The target is a WGR domain-containing protein from Planctomycetia.

Target sequence: MDDRLVVVFEAHHPDRDHHRWYEMAVGRDLFDHWMMTIRYGRIGQPGQQRRYTAVDPDALRAIIRAHLLRRLSAPRRIGCAYRLASCMCATELDLSWLPEDVIERFERSPLSGPER

Starting minibinder sequence: QDKISASEQEAFKELEQVFEKMDDKFEQKIKKAKDSDDSGDELDKLEYKYEDFEEEYIVQKVSKSSGPSSPIYLETESVDVGPPIQ

Structure prediction before any mutation:
């Protein structure tokens, strides 16, 4: 199934070789339920994927907002900020899936810093 | 529309307050791990454990706000992360 929304954040520590990935993807599963996956961890190492499935999209939107709010405070925990590396939203998807009041609080990276 | 209900706004405000307290405790643990100086692995473990707790707490909080008619199913697995190599 094709993803309808994919948002990627990267956090790169300025003084250490510490690079983290945080990806949210929203789409439909084979049963036409809403599905959202969060893939996160240290780049180049095994990370975790959490998959949420719901019939009601409002529940998933609430989870998305909570996680985005959480990523804004990352500097206290890991010493660097998550920056918005990419955002893809399918034309037919309602923009309310992206809580723009939270998304605009992230700094943007033209290239998401050092690429590998 | 990107409005959220008054009930949801209150839940997110409460979440932020809880997260601030969790961050205070987490900073204390991070300082202890850095003092031990074998870091790398211990810092990674603390971050994953903290993120696992966050995920479960968020789901519990959202499920209470959404009610039983809007179930959320969660599965967890180990995966590779990061940009594609090629």
């Amino acid at each position: 199934m094709d993803d309808r929304l994919v948002v990627v954040f990267e956090a790169h520590h300025p003084d250490r070789d510490h690079h983290r990935w945080y990806e949210m993807a929203v789409g439909r599963d084979l049963f036409d339920h809403w599905m959202m996956t969060i893939r996160y961890g240290r780049i180049g190492q095994p990370g975790q994927q959490r998959r949420y499935t719901a019939v009601d999209p409002d529940a998933l939107r609430a989870i998305i907002r909570a996680h985005l709010l959480r990523r804004l405070s990352a500097p206290r925990r890991i010493g660097c900020a998550y920056r918005l590396a990419s955002c893809m939203c399918a034309t037919e998807l309602d923009l309310s899936w992206l809580p723009e009041d939270v998304i605009e609080r992230f700094e943007r990276s033209p290239l998401s810093g050092p690429e590998r | 529309q990107d409005k959220i209900s008054a009930s949801e706004q209150e839940a997110f405000k409460e979440l932020e307050q809880v997260f601030e307290k969790m961050d205070d405790k987490f900073e204390q643990k991070i300082k202890k791990a850095k003092d031990s100086d074998d870091s790398g692995d211990e810092l990674d473990k603390l971050e994953y454990k903290y993120e696992d707790f966050e995920e479960e707490y968020i789901v519990q909080k959202v499920s209470k706000s959404s009610g039983p008619s809007s179930p959320i199913y969660l599965e967890t697995e180990s995966v590779d992360v990061g940009p594609p190599i090629q």

All structures and binding effects described here are predicted by computer, not measured.

What happens when the binder changes F to D at position 19 and V to N at position 79? The variant is predicted to diminish binding sharply. In the parent sequence, F19 in the first helix rests against target R70, while V79, in a loop, makes a backbone hydrogen bond with target G47 and touches Q48 and Q49. The model cannot place the variant reliably, so neither substitution can be singled out.

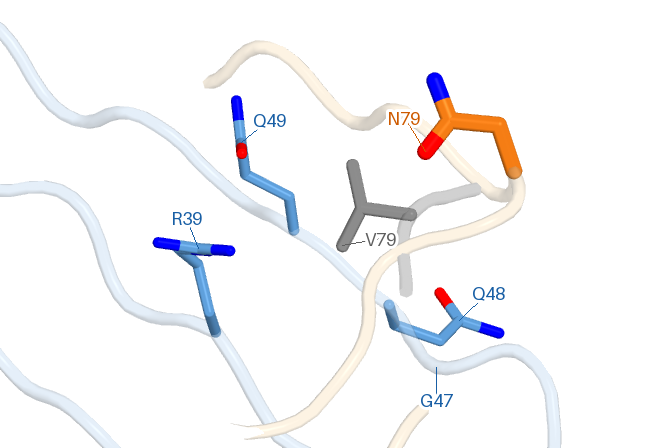
V to N at position 79 near target R39, G47, Q48 and Q49, with the old side chain gray, the new one orange and target residues blue. Each close-up shows one of several predicted models, with close polar atoms joined by dashes; the text goes by what most predictions agree on, which may be fewer bonds.

How does the binder fare with G to S at position 40, V to L at 59 and E to L at 77? It comes out ahead in the prediction and becomes the parent sequence. In the second helix, position 40 makes no lasting contact either way, and L59 meets target Y52 as valine did. L77 gives up a salt bridge with target R51 and a side-chain hydrogen bond to Q49, but keeps its backbone bond to Q49. These contacts do not readily explain the gain.

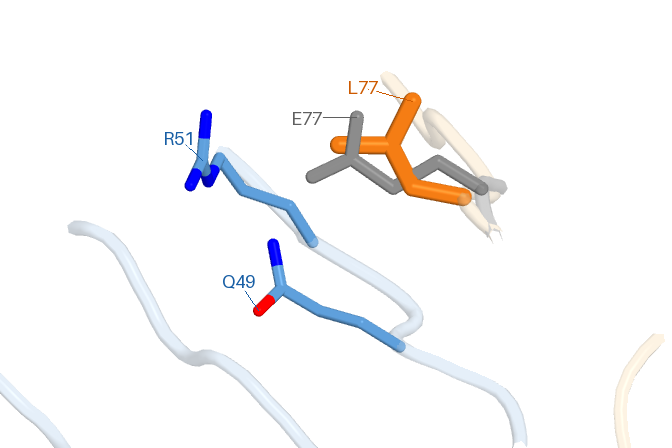
E to L at position 77, with target Q49 and R51.

What follows from D to E at position 41 and S to F at 66? Binding is predicted to get a boost, and both substitutions are kept. Position 41 stays clear of the target. S66, in the second helix, only grazed target A59, whereas F66 lies against D58, A59 and A62. Small alanines leave room for a ring, so covering them is a plausible source of the gain.

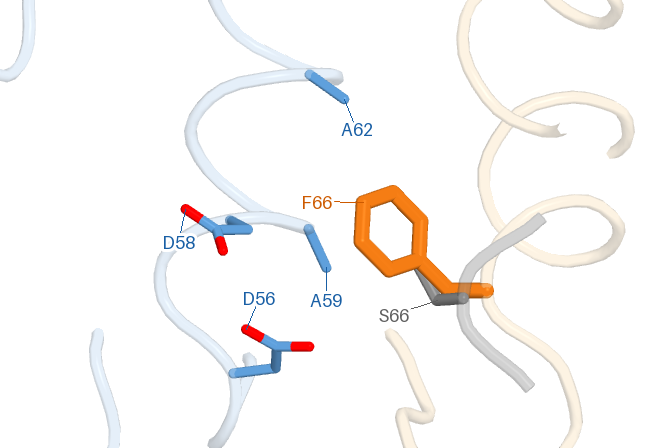
S to F at position 66, with target D56, D58, A59 and A62.

What is the effect of E to M at position 8, F to E at 19 and D to Q at 80? This variant is much less likely to bind, by the model. Position 8 remains marginal, and Q80 preserves a backbone hydrogen bond to target R39. E19 still touches target R70 but forms no salt bridge with it. Losing the ring may be the main cost, since an aromatic face can shelter an arginine side chain.

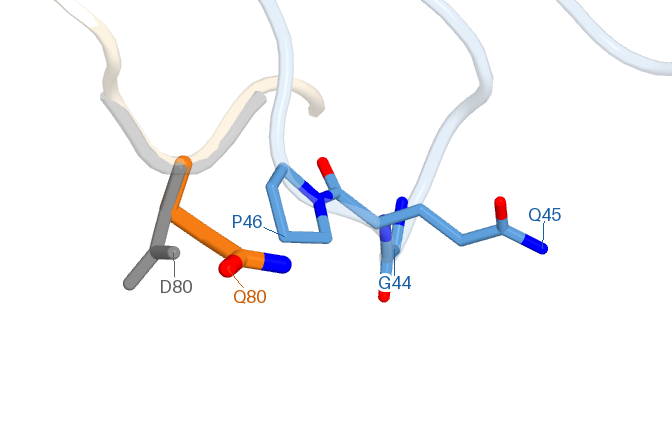
D to Q at position 80, with target G44, Q45 and P46.

How do E to W at position 47 and F to W at 66 compare with the parent sequence? They come out far behind in the prediction. W47, in the second helix, touches target H18, R77 and I78 but forfeits the glutamate's salt bridge with R20. W66 reaches only target A62, leaving D58 and A59. The lost charge pair, a poorer fit of the larger ring, or both could be responsible.

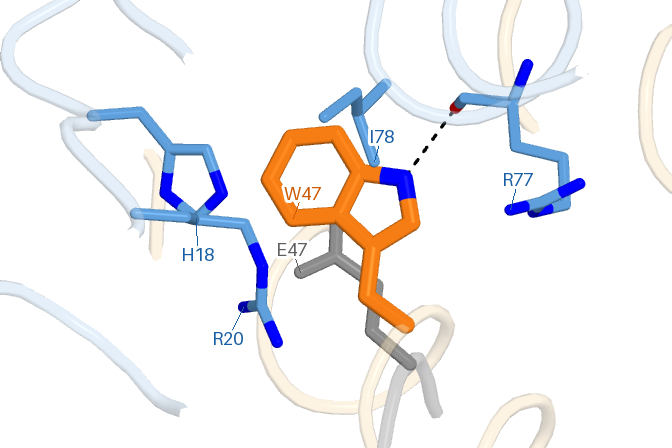
E to W at position 47, with target H18, R20, R77 and I78.

What about E to Y at position 54 with L to E at 74? The pair is predicted to diminish binding greatly. From the second helix, E54 forms salt bridges with target R70, R71 and R77, while tyrosine merely leans on R70. In the binder's strand, E74 gains a salt bridge with target R50 and still touches Y52. That new pairing apparently cannot offset leaving the arginine cluster without E54 and giving up a nonpolar leucine.

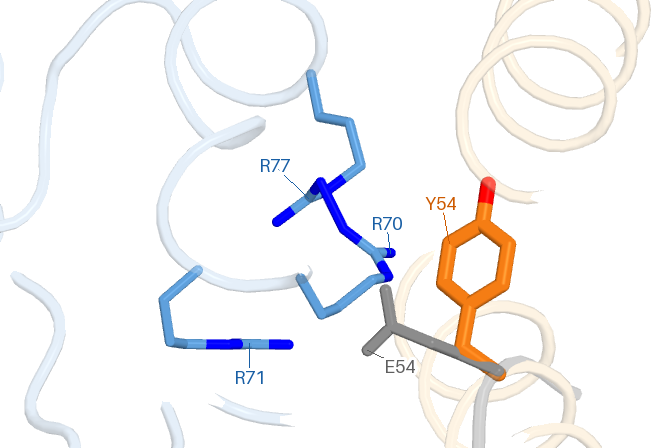
E to Y at position 54, with target R70, R71 and R77.

Where do Y to S at position 50, E to Q at 54 and E to D at 55 leave the binder? It is less likely to bind, by the model. S50 keeps a hydrogen bond to target R70 but loses the ring's contact with R77. D55 still pairs with target R50, without the hydrogen bond to Y52. Q54 resembles glutamate in shape but is neutral, and its salt bridges disappear, a likely contributor to the decline.

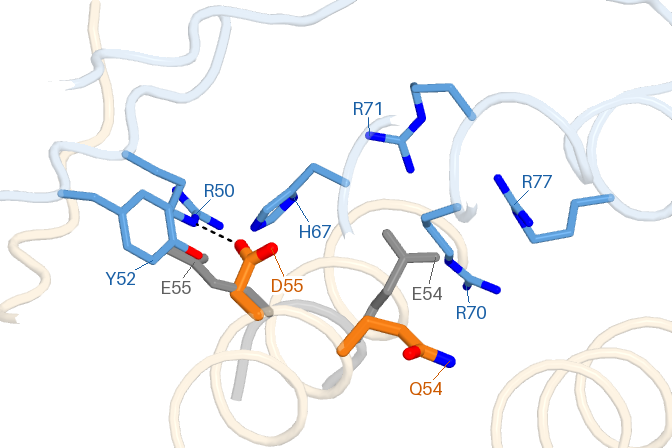
E to D at position 55 and E to Q at 54, with target R50, Y52, H67, R70, R71 and R77.

What does the model make of E to K at position 54 and I to V at 72? The variant falls well behind in the prediction. V72, in the loop before the strand, retains target A59 and I63 and adds Y52. K54 replaces the salt bridges with a positive charge beside target R70, making repulsion the likelier explanation.

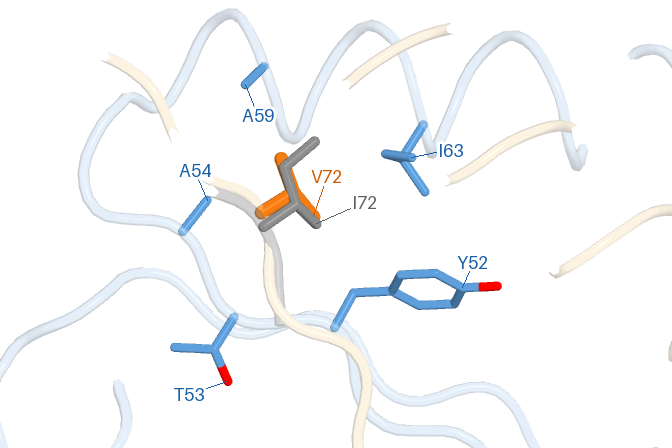
I to V at position 72, with target Y52, T53, A54, A59 and I63.

What comes of L to E at position 15 and E to R at 27, both in the first helix? Together they are predicted to diminish binding. L15 brushed target A66, and E15 makes no stable contact. R27 trades a salt bridge with target R76 for contact with that residue and a hydrogen bond to its backbone. Binder F12 also loses target A62 and A66, so the helix may be seated less well.

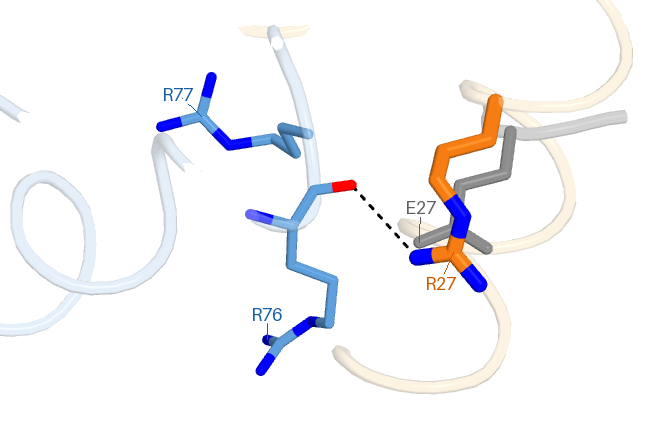
E to R at position 27, with target R76 and R77.

How does binding respond to E to L at position 27 and P to F at 84? By the model, it becomes far less likely. L27 only skims target R76 and R77, where glutamate formed a salt bridge with R76. In the tail, F84 finds a new contact with target G44. Binder D23 and E55 lose their salt bridges with target R76 and R50, respectively, but which substitution drives the decline is unclear.

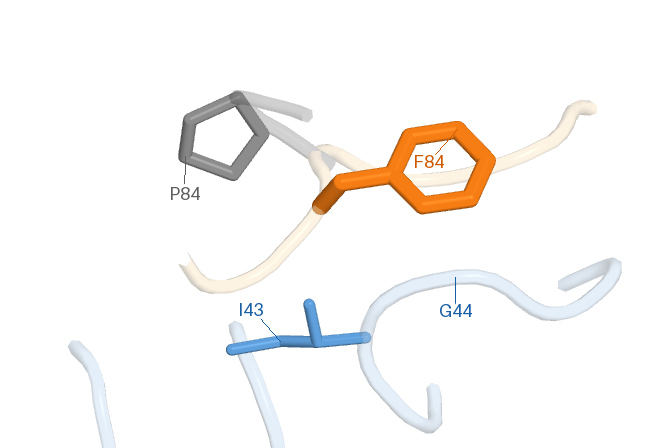
P to F at position 84, with target I43 and G44 and the old binder overlaid on the new pose.

What results from F to Q at position 19 and S to Q at 40? A steep drop in binding is predicted. Q40 makes fuller contact with target R42 than serine did, and Q19 still touches target R70. Neutral glutamine accompanies a large loss just as the acids did at position 19, suggesting that the missing ring matters more than added charge.

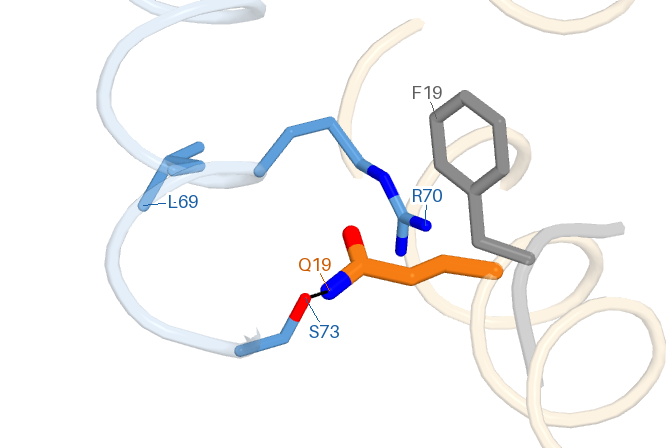
F to Q at position 19, with target L69, R70 and S73.

What happens with D to R at position 2 and E to N at 55? This variant is more likely to bind, by the model, and takes over as the parent sequence. In the opening loop, D2 had no lasting partner, while R2 forms a salt bridge with target D58. N55 gives up its salt bridge with target R50 but hydrogen-bonds to Y40 and makes a backbone hydrogen bond with Y52. Either substitution could help, and position 55 evidently can do without a charge.

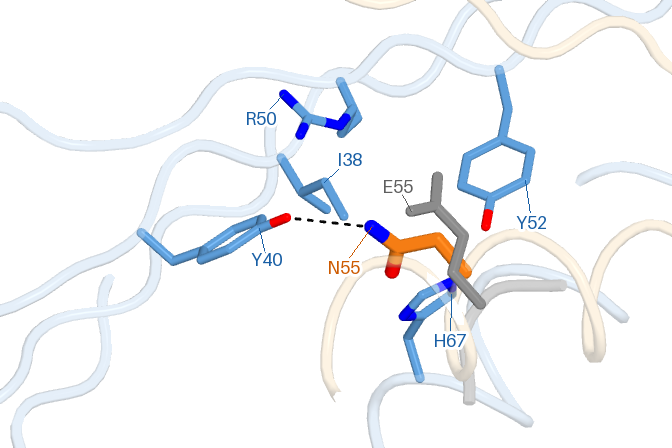
E to N at position 55, with target I38, Y40, R50, Y52 and H67.

How does the binder do with D to Q at position 52 and E to Y at 54? It trails by a wide margin in the prediction, and its pose shifts. D52 formed a salt bridge with target R50, which Q52 hardly reaches. Y54 touches target R70 without the salt bridges to R70 and R71. Neutralizing both acids probably loosens the second helix's hold on these arginines.

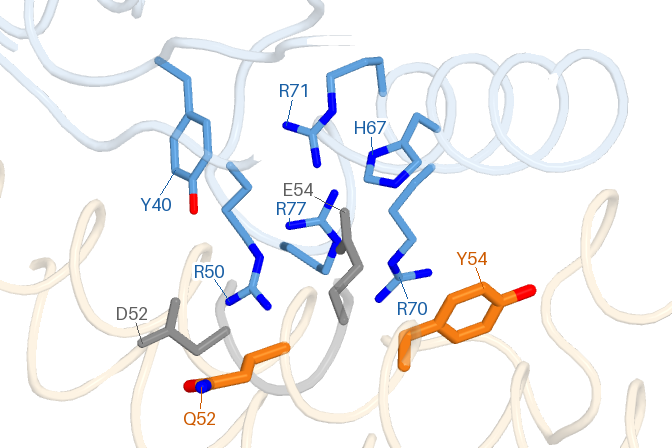
E to Y at position 54 and D to Q at 52, with target Y40, R50, H67, R70, R71 and R77.

What is the outcome of F to D at position 12, F to H at 19 and Y to V at 50? They are predicted to diminish binding severely. F12 covered target A62, R65 and A66; D12 pairs with R65 and touches L69 but leaves the alanines. H19 still meets target R70, while V50 loses target R77 and just grazes R70. A new salt bridge seems poor compensation for the lost nonpolar surface.

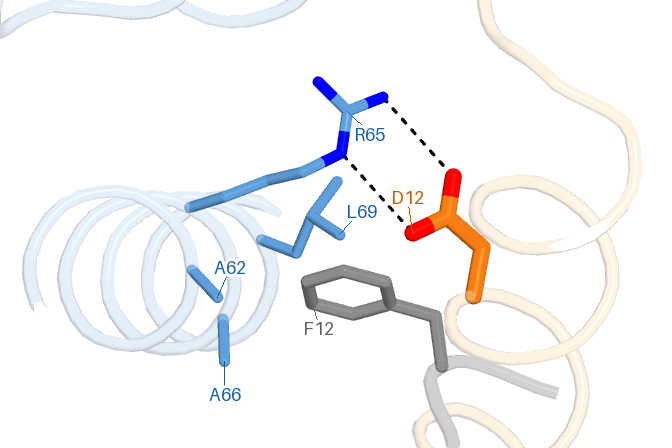
F to D at position 12, with target A62, R65, A66 and L69.

What do I to K at position 4 and V to F at 62 bring? The variant comes out about level in the prediction, so the parent sequence stays. K4 puts a positive charge near target R65, which isoleucine had rested against. F62, in the second helix, touches target A62 and I63 just as valine did. Both substitutions may be tolerated, or their effects may cancel.

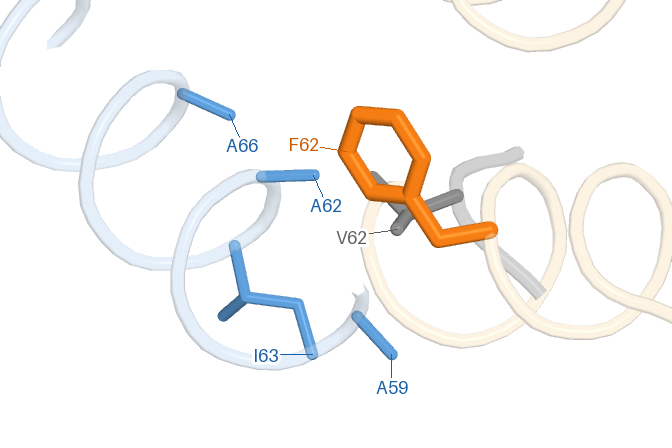
V to F at position 62, with target A59, A62, I63 and A66.

How about G to A at position 82 and P to V at 83? Predicted binding is essentially unchanged, and neither is kept. G82 lightly touched target W21 and Q45, and A82 makes a backbone hydrogen bond with Q45. V83 loses the proline's contact with target W21. The tail seems to exchange one modest contact for another.

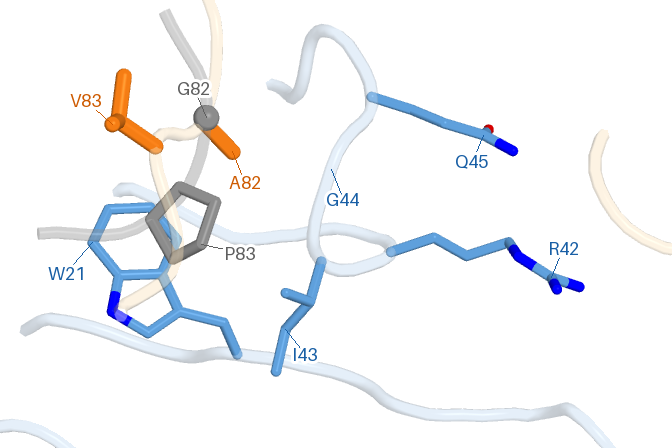
G to A at position 82 and P to V at 83, with target W21, R42, I43, G44 and Q45.

What follows D to N at position 23 and E to I at 75? The variant lands behind in the prediction. I75 keeps the strand's backbone hydrogen bond with target R51. In the first helix, D23 formed salt bridges with target R70 and R77, whereas N23 only brushes that area. Since asparagine is close to aspartate in size, the lost charge is the likelier cause.

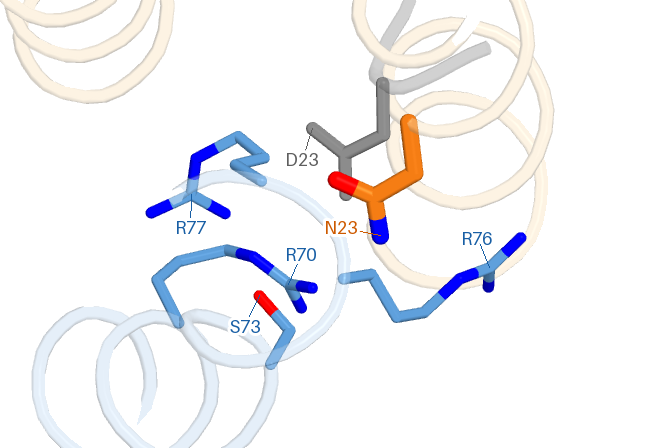
D to N at position 23, with target R70, S73, R76 and R77.

What is the effect of A to M at position 11 and E to L at 27? The pair is predicted to boost binding, and both are kept. M11, in the first helix, just reaches target A62, where alanine had no regular contact. L27 skims target R76 and R77, and in this parent sequence E27 was itself only grazing R76. Such light contacts do not explain the gain, but they suggest that leucine costs no salt bridge this time, unlike when it was paired with F84.

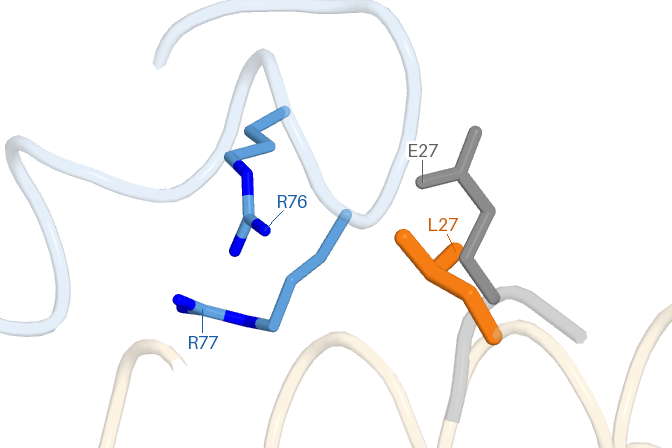
E to L at position 27, with target R76 and R77.

That variant is the best overall, far ahead of the starting binder in the prediction and with a confidently modelled interface. It carries R2, M11, L27, S40, E41, N55, L59, F66 and L77.

Final sequence: QRKISASEQEMFKELEQVFEKMDDKFLQKIKKAKDSDDSSEELDKLEYKYEDFENEYILQKVSKSFGPSSPIYLETLSVDVGPPIQ

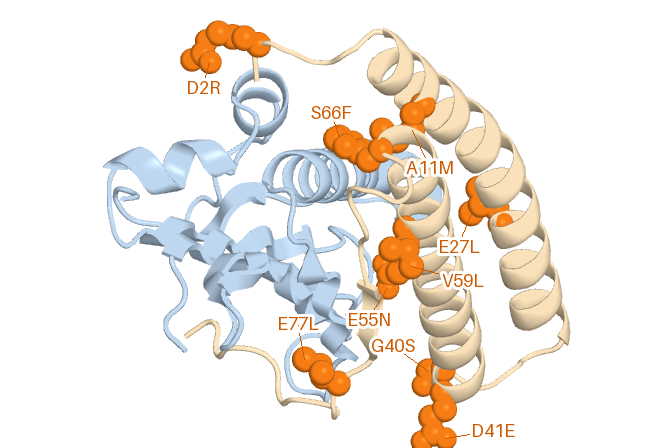
The final complex, with the target pale blue, the binder pale orange and side chains that differ from the start as orange spheres.

For this target, the predictions favor acids facing its arginines, although substitutions always came in groups and individual roles are inferred. Binder E54 and D23 serve the cluster of target R70, R71, R76 and R77, while binder E47 pairs with target R20 and binder D52 with target R50. Acid is not needed everywhere, as N55, L27 and L77 show.

The predictions also favor nonpolar cover: binder F19 against target R70, binder F12 and F66 over the target helix around A62, and binder I58, L59, V62 and I72 against the surface around target Y52, I63 and A66. Binder positions 73, 75 and 77 form backbone bonds with target T53, R51 and Q49, which persist with nonpolar side chains at 75 or 77. The changes to avoid, by the model, are neutral or positive residues at 54, loss of the acids at 23 and 52, polar replacements for F19 or F12, and tryptophan at 47 and 66 together.